An antibody Fv against a cyanobacterial copper chaperone

The surface that this antibody covers on its target, a copper chaperone from Cyanobacteriota, is made of two helices and the loops beside them. The helices present small aliphatic side chains next to a glutamine and a glutamate, while the loops offer a proline, a lysine and exposed backbone.

The target sequence is: MSLKINVPTLADSKEAQKLTDAIATVDPTAKVEVDIESKTVTIDSSDSGKPVASEESIKQAISATGHSIKE

The starting design is: VH: EVQLVESGGGLVQPGGSLRLSCAASGFTFSENIMHWVRQAPGKGLEWVGWIFALLGFTDYADSVKGRFTISADTSKNTAYLQMNSLRAEDTAVYYCARNYNNGLYWGQGTLVTVSS VL: DIQMTQSPSSLSASVGDRVTITCRASQDIYDLLAWYQQKPGKAPKLLIYSASNLASGVPSRFSGSGSGTDFTLTISSLQPEDFATYYCQQLLSMRTTFGQGTKVEIK

Predicted complex (target, then binder):
């Protein structure tokens, strides 16, 4: 699964790491790429046979780190 | 069908404690931020705090921080609001609400009265 | 925190009237605004999400518009069951905040 999320409150690498850590906790198979300049987070979940966190769960995890999501 | 049912409200003296429950059904509780929102008699809506049970994250309004604690039991699909050191200004109907798709979906509320 | 200011605080209207309620955010919240209806003794009910999308089961006489800092809820032809208090809410931050409410009363 590939998911691209706009996170307009994303400001720096410290916040990018915080997002990455939260997403990894929710979905340990996720590969997270953060583009601070464009304010986007790209999540690719592995097809390793393990359950993958839902899109909603990932979005709510990002919100729980204190960031906002824009469609 | 999605349902939220608050319980545990009642009369309590200032300085007392009370625990509210929010029983959820029809969705995966732990994957949604759950809010507590209160409304004093005749007043507007005031956010109290939230929990994201999957990560164990919480946050609180300044007015209740240090006195209120939000927790969850994911095996029961239930969130809790532990209220300590209660004051008269904590008197309100307390709602739990599911954060979903950029909106809140509310339970029926439970009344907490803090009075001597 | 983000402050939400509703206008007016109350209004009187007749059945059939067009009613407009405004909400202003203290900063850009994009379209991350919701509207709720609350009748006495009842929980708030979601009317509009993401500024302009009708929630399930909400009559089409309700509509929302705006983005950024200025938002409007419109009831095109007020019905007897629409006399209630209306709240806006920002969801940009999970430290969510509400407007103070607008009471719509029968004239």
């Amino acid at each position: 699964m590939s998911l691209k999320i706009n996170v307009p409150t994303l400001a720096d690498s410290k916040e990018a790491q915080k997002l990455t850590d939260a997403i990894a906790t929710v979905d340990p198979t996720a590969k997270v790429e953060v583009d601070i300049e464009s304010k986007t987070v790209t999540i690719d979940s592995s097809d390793s046979g393990k359950p993958v966190a839902s899109e909603e769960s990932i979005k709510q995890a990002i919100s729980a780190t204190g960031h906002s999501i824009k469609e | 069908e999605v349902q939220l049912v608050e319980s545990g409200g009642g009369l309590v003296q200032p300085g007392g404690s009370l625990r509210l429950s929010c029983a959820a059904s029809g969705f995966t509780f732990s994957e949604n931020i759950m809010h507590w929102v209160r409304q004093a008699p005749g007043k507007g809506l005031e956010w109290v705090g939230w929990i994201f049970a999957l990560l164990g994250f919480t946050d609180y309004a300044d007015s209740v921080k240090g006195r209120f604690t939000i927790s969850a039991d994911t095996s029961k699909n239930t969130a809790y609001l532990q209220m300590n050191s209660l004051r008269a200004e904590d008197t309100a109907v307390y709602y739990c609400a599911r954060n979903y798709n950029n909106g809140l979906y509310w339970g029926q509320g439970t009344l907490v009265t803090v009075s001597s | 925190d983000i402050q939400m200011t509703q206008s007016p605080s109350s209004l009187s209207a007749s059945v059939g009237d067009r009613v407009t309620i405004t909400c202003r955010a203290s900063q850009d919240i994009y379209d991350l605004l919701a509207w709720y209806q609350q009748k006495p003794g009842k929980a708030p009910k979601l009317l509009i999400y993401s500024a302009s999308n009708l929630a399930s089961g909400v009559p089409s006489r309700f509509s929302g518009s705006g983005s950024g800092t200025d938002f409007t809820l419109t009831i095109s032809s007020l019905q007897p069951e629409d006399f209630a208090t209306y709240y806006c809410q920002q969801l940009l931050s999970m430290r969510t905040t509400f407007g103070q409410g607008t009471k719509v009363e029968i004239k």

The structures and binding effects described here are computed, so they are plausible estimates rather than measurements. Binder residues are marked HC (heavy chain) or LC (light chain), and unmarked numbered residues belong to the target. Numbering runs sequentially along each chain and follows no antibody scheme.

In the starting design, which is the first running best, HC I33, HC W50, HC F52 and HC F57 gather around A64. HC L54 and HC L55 cover V26, and the light chain meets the loops.

The first mutant combines L to V at HC position 55 with Y to F at HC position 100. Compared with the running best, it is predicted to bind far more weakly. The leucine lies against T25, V26 and A61, and the tyrosine against E56. The mutant cannot be placed reliably on the target, so its contacts are unknown. Valine's shorter reach, the missing hydroxyl or both may be responsible.

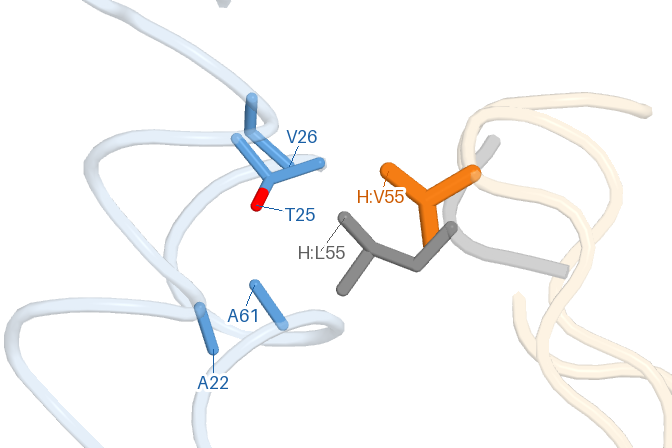
L to V at HC position 55, with the old side chain gray, the new one orange and target residues A22, T25, V26 and A61 blue. Here and below, any dashes link polar atoms that lie close in one sampled model; a bond that most other predictions lack is treated as absent in the text.

Given I to N at HC position 33 and F to I at HC position 57, predicted binding drops. HC I33 rests on Q60, S63 and A64, and asparagine exchanges this packing for extra hydrogen bonds to Q60, while HC N99 loses one. HC I57 still meets A64. Polar bonds may be poor payment for a nonpolar fit, although the two substitutions cannot be separated.

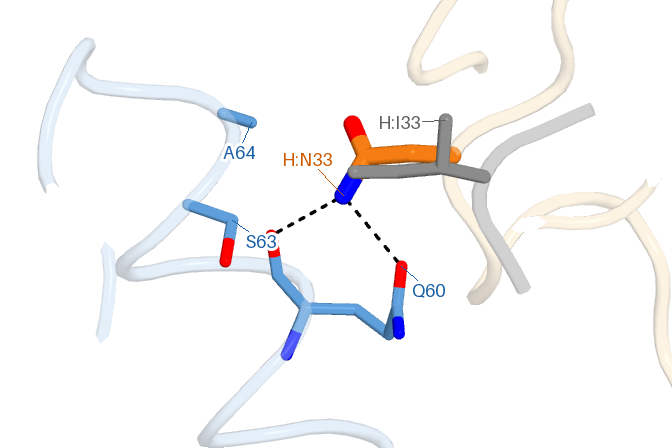
I to N at HC position 33, beside Q60, S63 and A64.

The mutant with Y to N at HC position 100 is expected to perform worse than the running best. Tyrosine leans on E56, whereas asparagine only grazes E56 and Q60. A short, neutral side chain seems to offer this acidic spot little, and new contacts elsewhere with I69 and K70 do not compensate.

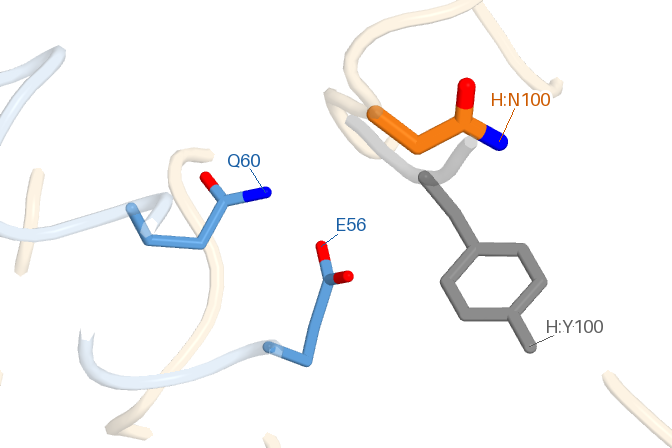
Y to N at HC position 100, beside E56 and Q60.

Once I to G at HC position 33 is made, the modelled grip is looser than that of the running best. The backbone hydrogen bond to Q60 survives, but the packing on Q60, S63 and A64 disappears with the side chain. That loss probably explains the result, perhaps along with glycine's flexibility.

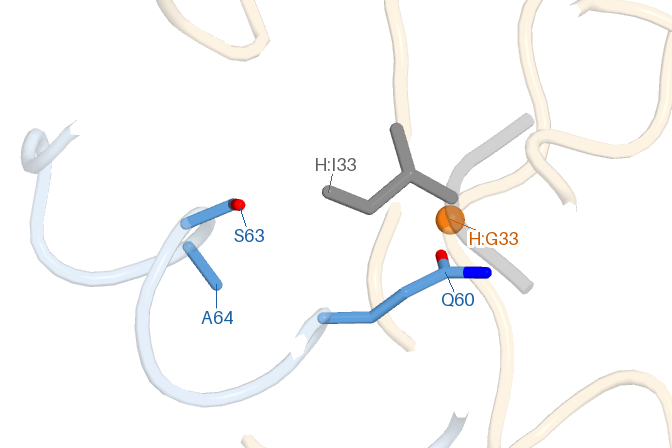
I to G at HC position 33, beside Q60, S63 and A64.

If N to Y at HC position 32 is made, the binder is predicted to bind better. The asparagine scarcely reaches E56 and Q60, but tyrosine settles against both, and LC D31 gains a salt bridge to K70. Glutamate and glutamine have methylene groups beneath their polar tips, which plausibly support the ring. This mutant becomes the running best.

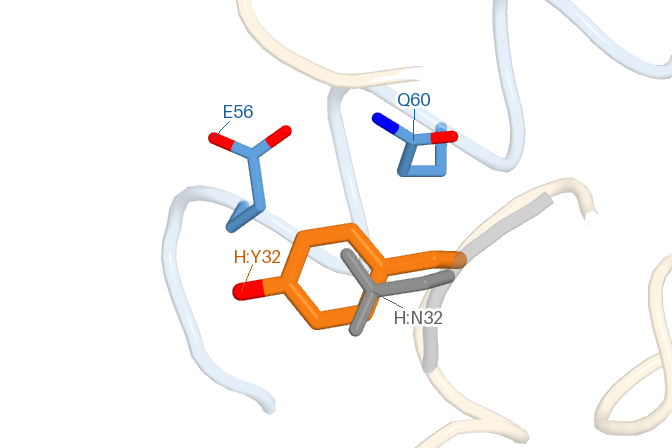
N to Y at HC position 32, beside E56 and Q60.

The next mutant pairs Y to R at LC position 30 with L to I at LC position 32. It and the running best are predicted to bind about the same. Where tyrosine brushes P8, arginine lies along K70 and hydrogen bonds to the I69 backbone. Isoleucine loses the leucine's faint contact with S68 and I69. Gains and losses may cancel, and neither substitution is kept.

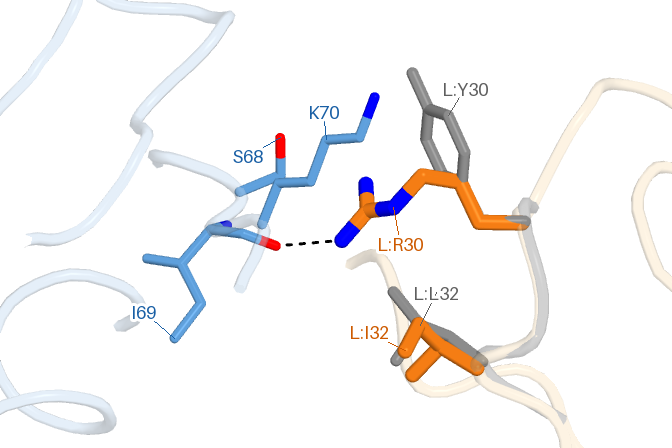
Y to R at LC position 30 and L to I at LC position 32, near S68, I69 and K70, with the old binder laid onto the new pose.

Given N to Y at HC position 99, predicted binding rises. Both residues make a backbone hydrogen bond with Q60, and tyrosine gives up the asparagine's additional bond to it. HC E31 also loses its packing against S57, so the contacts do not explain the gain. The substitution is carried forward.

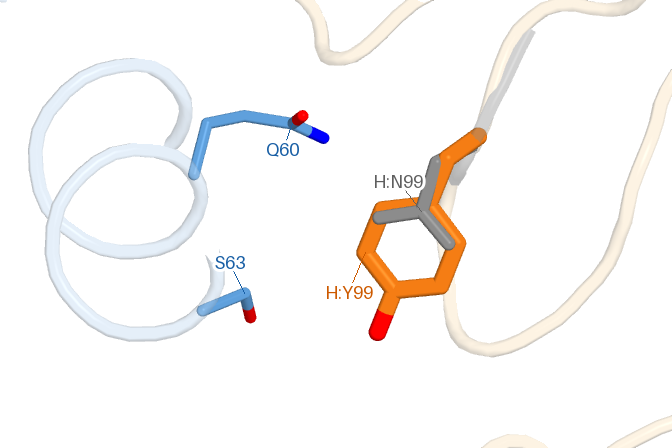
N to Y at HC position 99, beside Q60 and S63.

The form with Y to K at HC position 100 is expected to perform on a par with the running best, and is not kept. Lysine gives up the ring's packing and only skims E56 and Q60, as asparagine does. Its positive charge near the glutamate may make up the difference, though the surrounding design has also changed since the asparagine mutant.

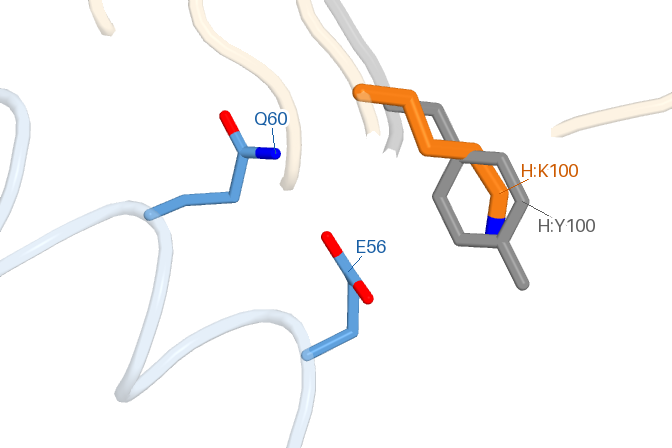
Y to K at HC position 100, beside E56 and Q60.

Once I to V at HC position 33 and Y to H at HC position 100 are made, the binder is predicted to grip more loosely than the running best. Valine retains A64 and the backbone bond to Q60 but loses S63. Histidine replaces packing on E56 with a hydrogen bond. Reduced surface contact at either position could account for the decline.

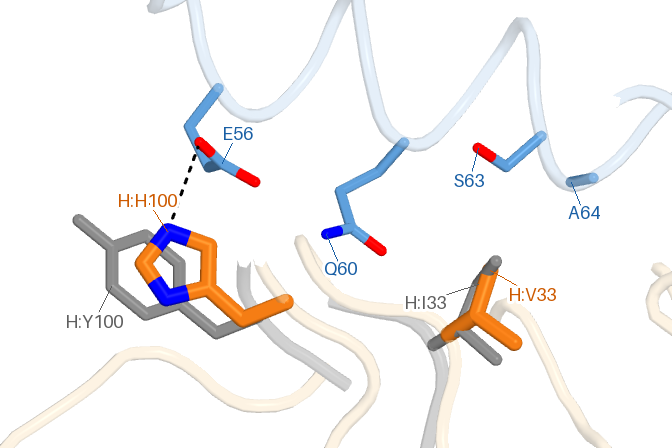
I to V at HC position 33 and Y to H at HC position 100, with E56, Q60, S63 and A64.

With Y to L at LC position 30 and L to F at LC position 32, the binder is expected to bind better. In the running best, LC Y30 touches P8 and K70, and its replacement keeps only P8. At LC position 32, a marginal contact with S68 and I69 gives way to a ring seated against P8, S68, I69 and K70. The ring is an attractive explanation, but this mutant does not isolate it. Both substitutions join the running best.

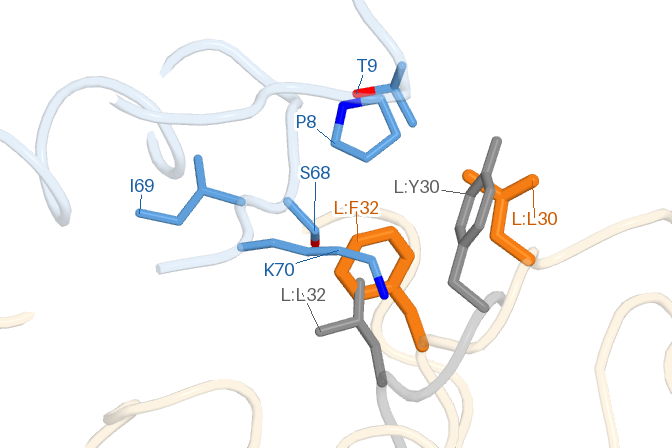
L to F at LC position 32 and Y to L at LC position 30, with P8, T9, S68, I69 and K70.

The mutant with F to H at LC position 32 is predicted to bind more weakly than the running best. The smaller, more polar ring retains only S68. The LC D31 salt bridge to K70 also goes, as do hydrogen bonds from HC N102 to I69 and from LC L91 to S68. Phenylalanine thus appears both to cover the loops and to steady the neighboring polar contacts.

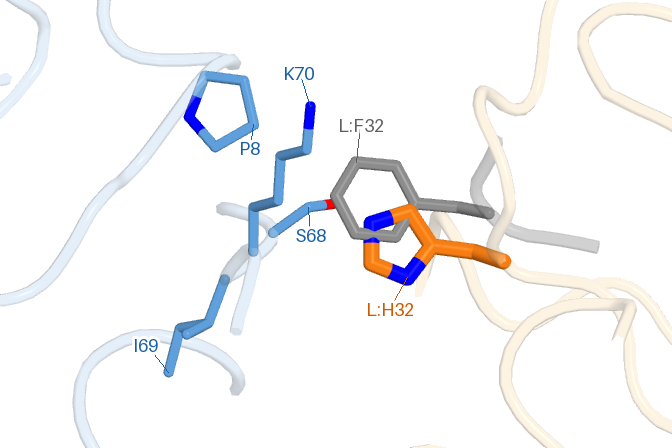
F to H at LC position 32, beside P8, S68, I69 and K70.

Given Y to S at HC position 32 and N to Q at HC position 102, computed binding drops sharply. Glutamine preserves the hydrogen bond to the I69 backbone. Serine, however, makes no lasting contact where tyrosine covers E56 and Q60, and HC I33 loses its backbone bond to Q60. The missing ring is the likelier cause, although the longer glutamine may contribute.

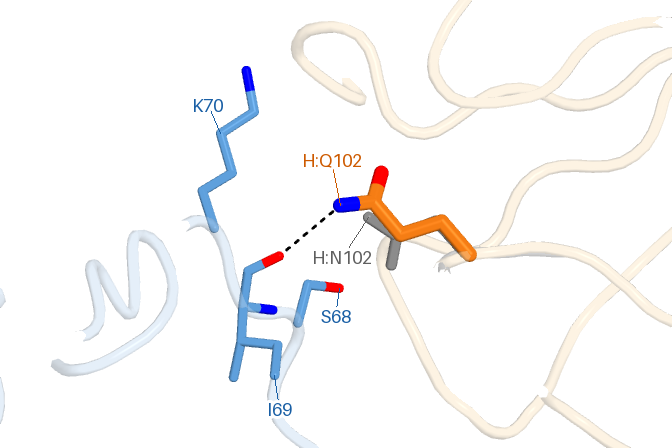
N to Q at HC position 102, beside S68, I69 and K70.

The form with S to T at LC position 93 is predicted to perform about as well as the running best. Both residues sit at the fringe of G66 and S68, where an added methyl group apparently finds little to do. Serine stays.

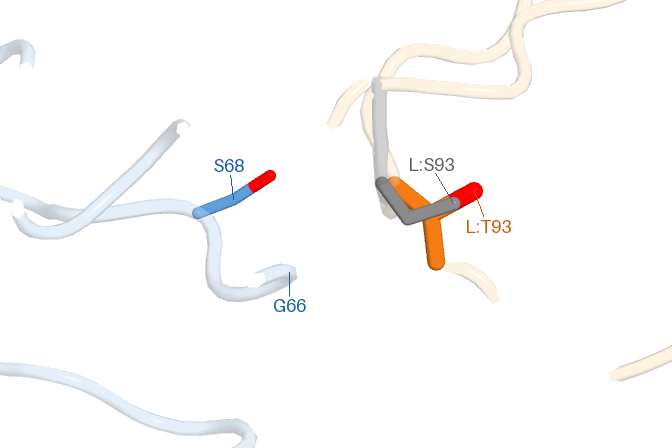
S to T at LC position 93, beside G66 and S68.

Once L to Y at LC position 91 is made, the modelled grip is about as tight as that of the running best. The backbone hydrogen bond to S68 persists with either side chain. Nearby light chain residues gain contacts with S63, G66 and S68, while HC N102 loses its bond to I69, perhaps an even trade. Leucine is retained.

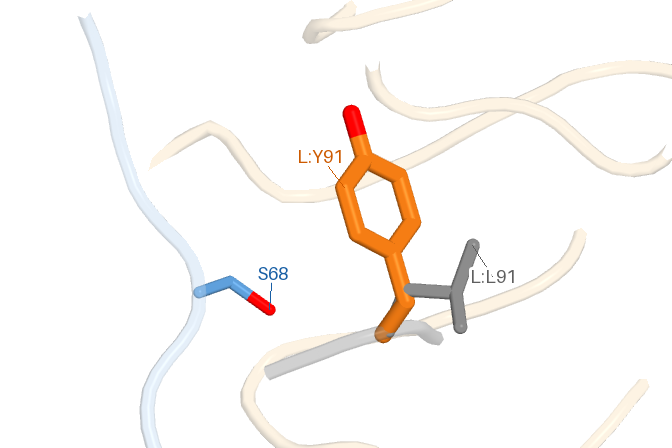
L to Y at LC position 91, beside S68.

If L to R at HC position 54 is made, the binder is expected to bind about equally well. Arginine maintains the contact with V26, presumably through its aliphatic stem, and adds a hydrogen bond to that residue's backbone. Competition from water may leave this bond worth little. The running best is unchanged.

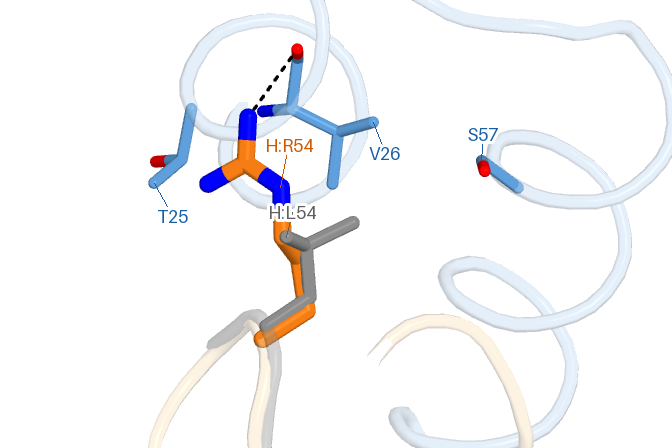
L to R at HC position 54, beside T25, V26 and S57.

The mutant with Y to S at HC position 99 is predicted to bind far more weakly than the running best. The backbone bond to Q60 remains, so the contacts again give no explanation. Since tyrosine also outperforms asparagine, its bulk may support the shape of the binding loop.

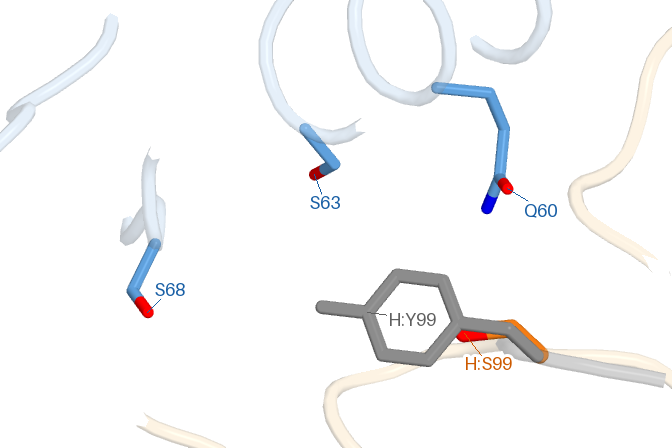
Y to S at HC position 99, beside Q60, S63 and S68.

The best design overall carries N to Y at HC positions 32 and 99, Y to L at LC position 30 and L to F at LC position 32. It is predicted to bind far better than the start, and its interface is modelled with confidence.

Its sequence is: VH: EVQLVESGGGLVQPGGSLRLSCAASGFTFSEYIMHWVRQAPGKGLEWVGWIFALLGFTDYADSVKGRFTISADTSKNTAYLQMNSLRAEDTAVYYCARYYNNGLYWGQGTLVTVSS VL: DIQMTQSPSSLSASVGDRVTITCRASQDILDFLAWYQQKPGKAPKLLIYSASNLASGVPSRFSGSGSGTDFTLTISSLQPEDFATYYCQQLLSMRTTFGQGTKVEIK

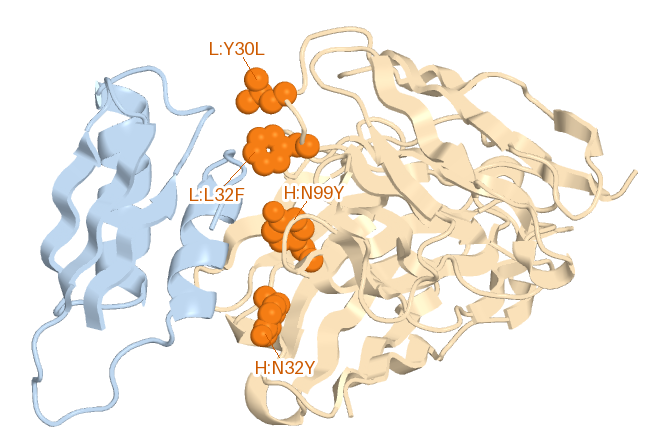
The final complex, with the target pale blue, the binder pale orange and the side chains that differ from the start as orange spheres.

On the helices, the predictions favor a tyrosine at HC position 32 against E56 and Q60, an isoleucine at HC position 33 over S63 and A64, and a bulky tyrosine at HC position 99. The best design also retains the aromatic cluster around A64 and HC L55 across A22, T25, V26 and A61, although these residues are never varied alone. On the loops, the predictions favor phenylalanine at LC position 32, accompanied by LC L30 on P8, the LC D31 salt bridge to K70 and backbone hydrogen bonds at S68 and I69.

There is latitude at HC position 54 and LC positions 91 and 93, and HC position 100 accepts lysine more readily than asparagine. The predictions disfavor smaller or more polar side chains at HC positions 32, 33 and 99 and LC position 32, and they show no reward for exchanging close packing for extra hydrogen bonds.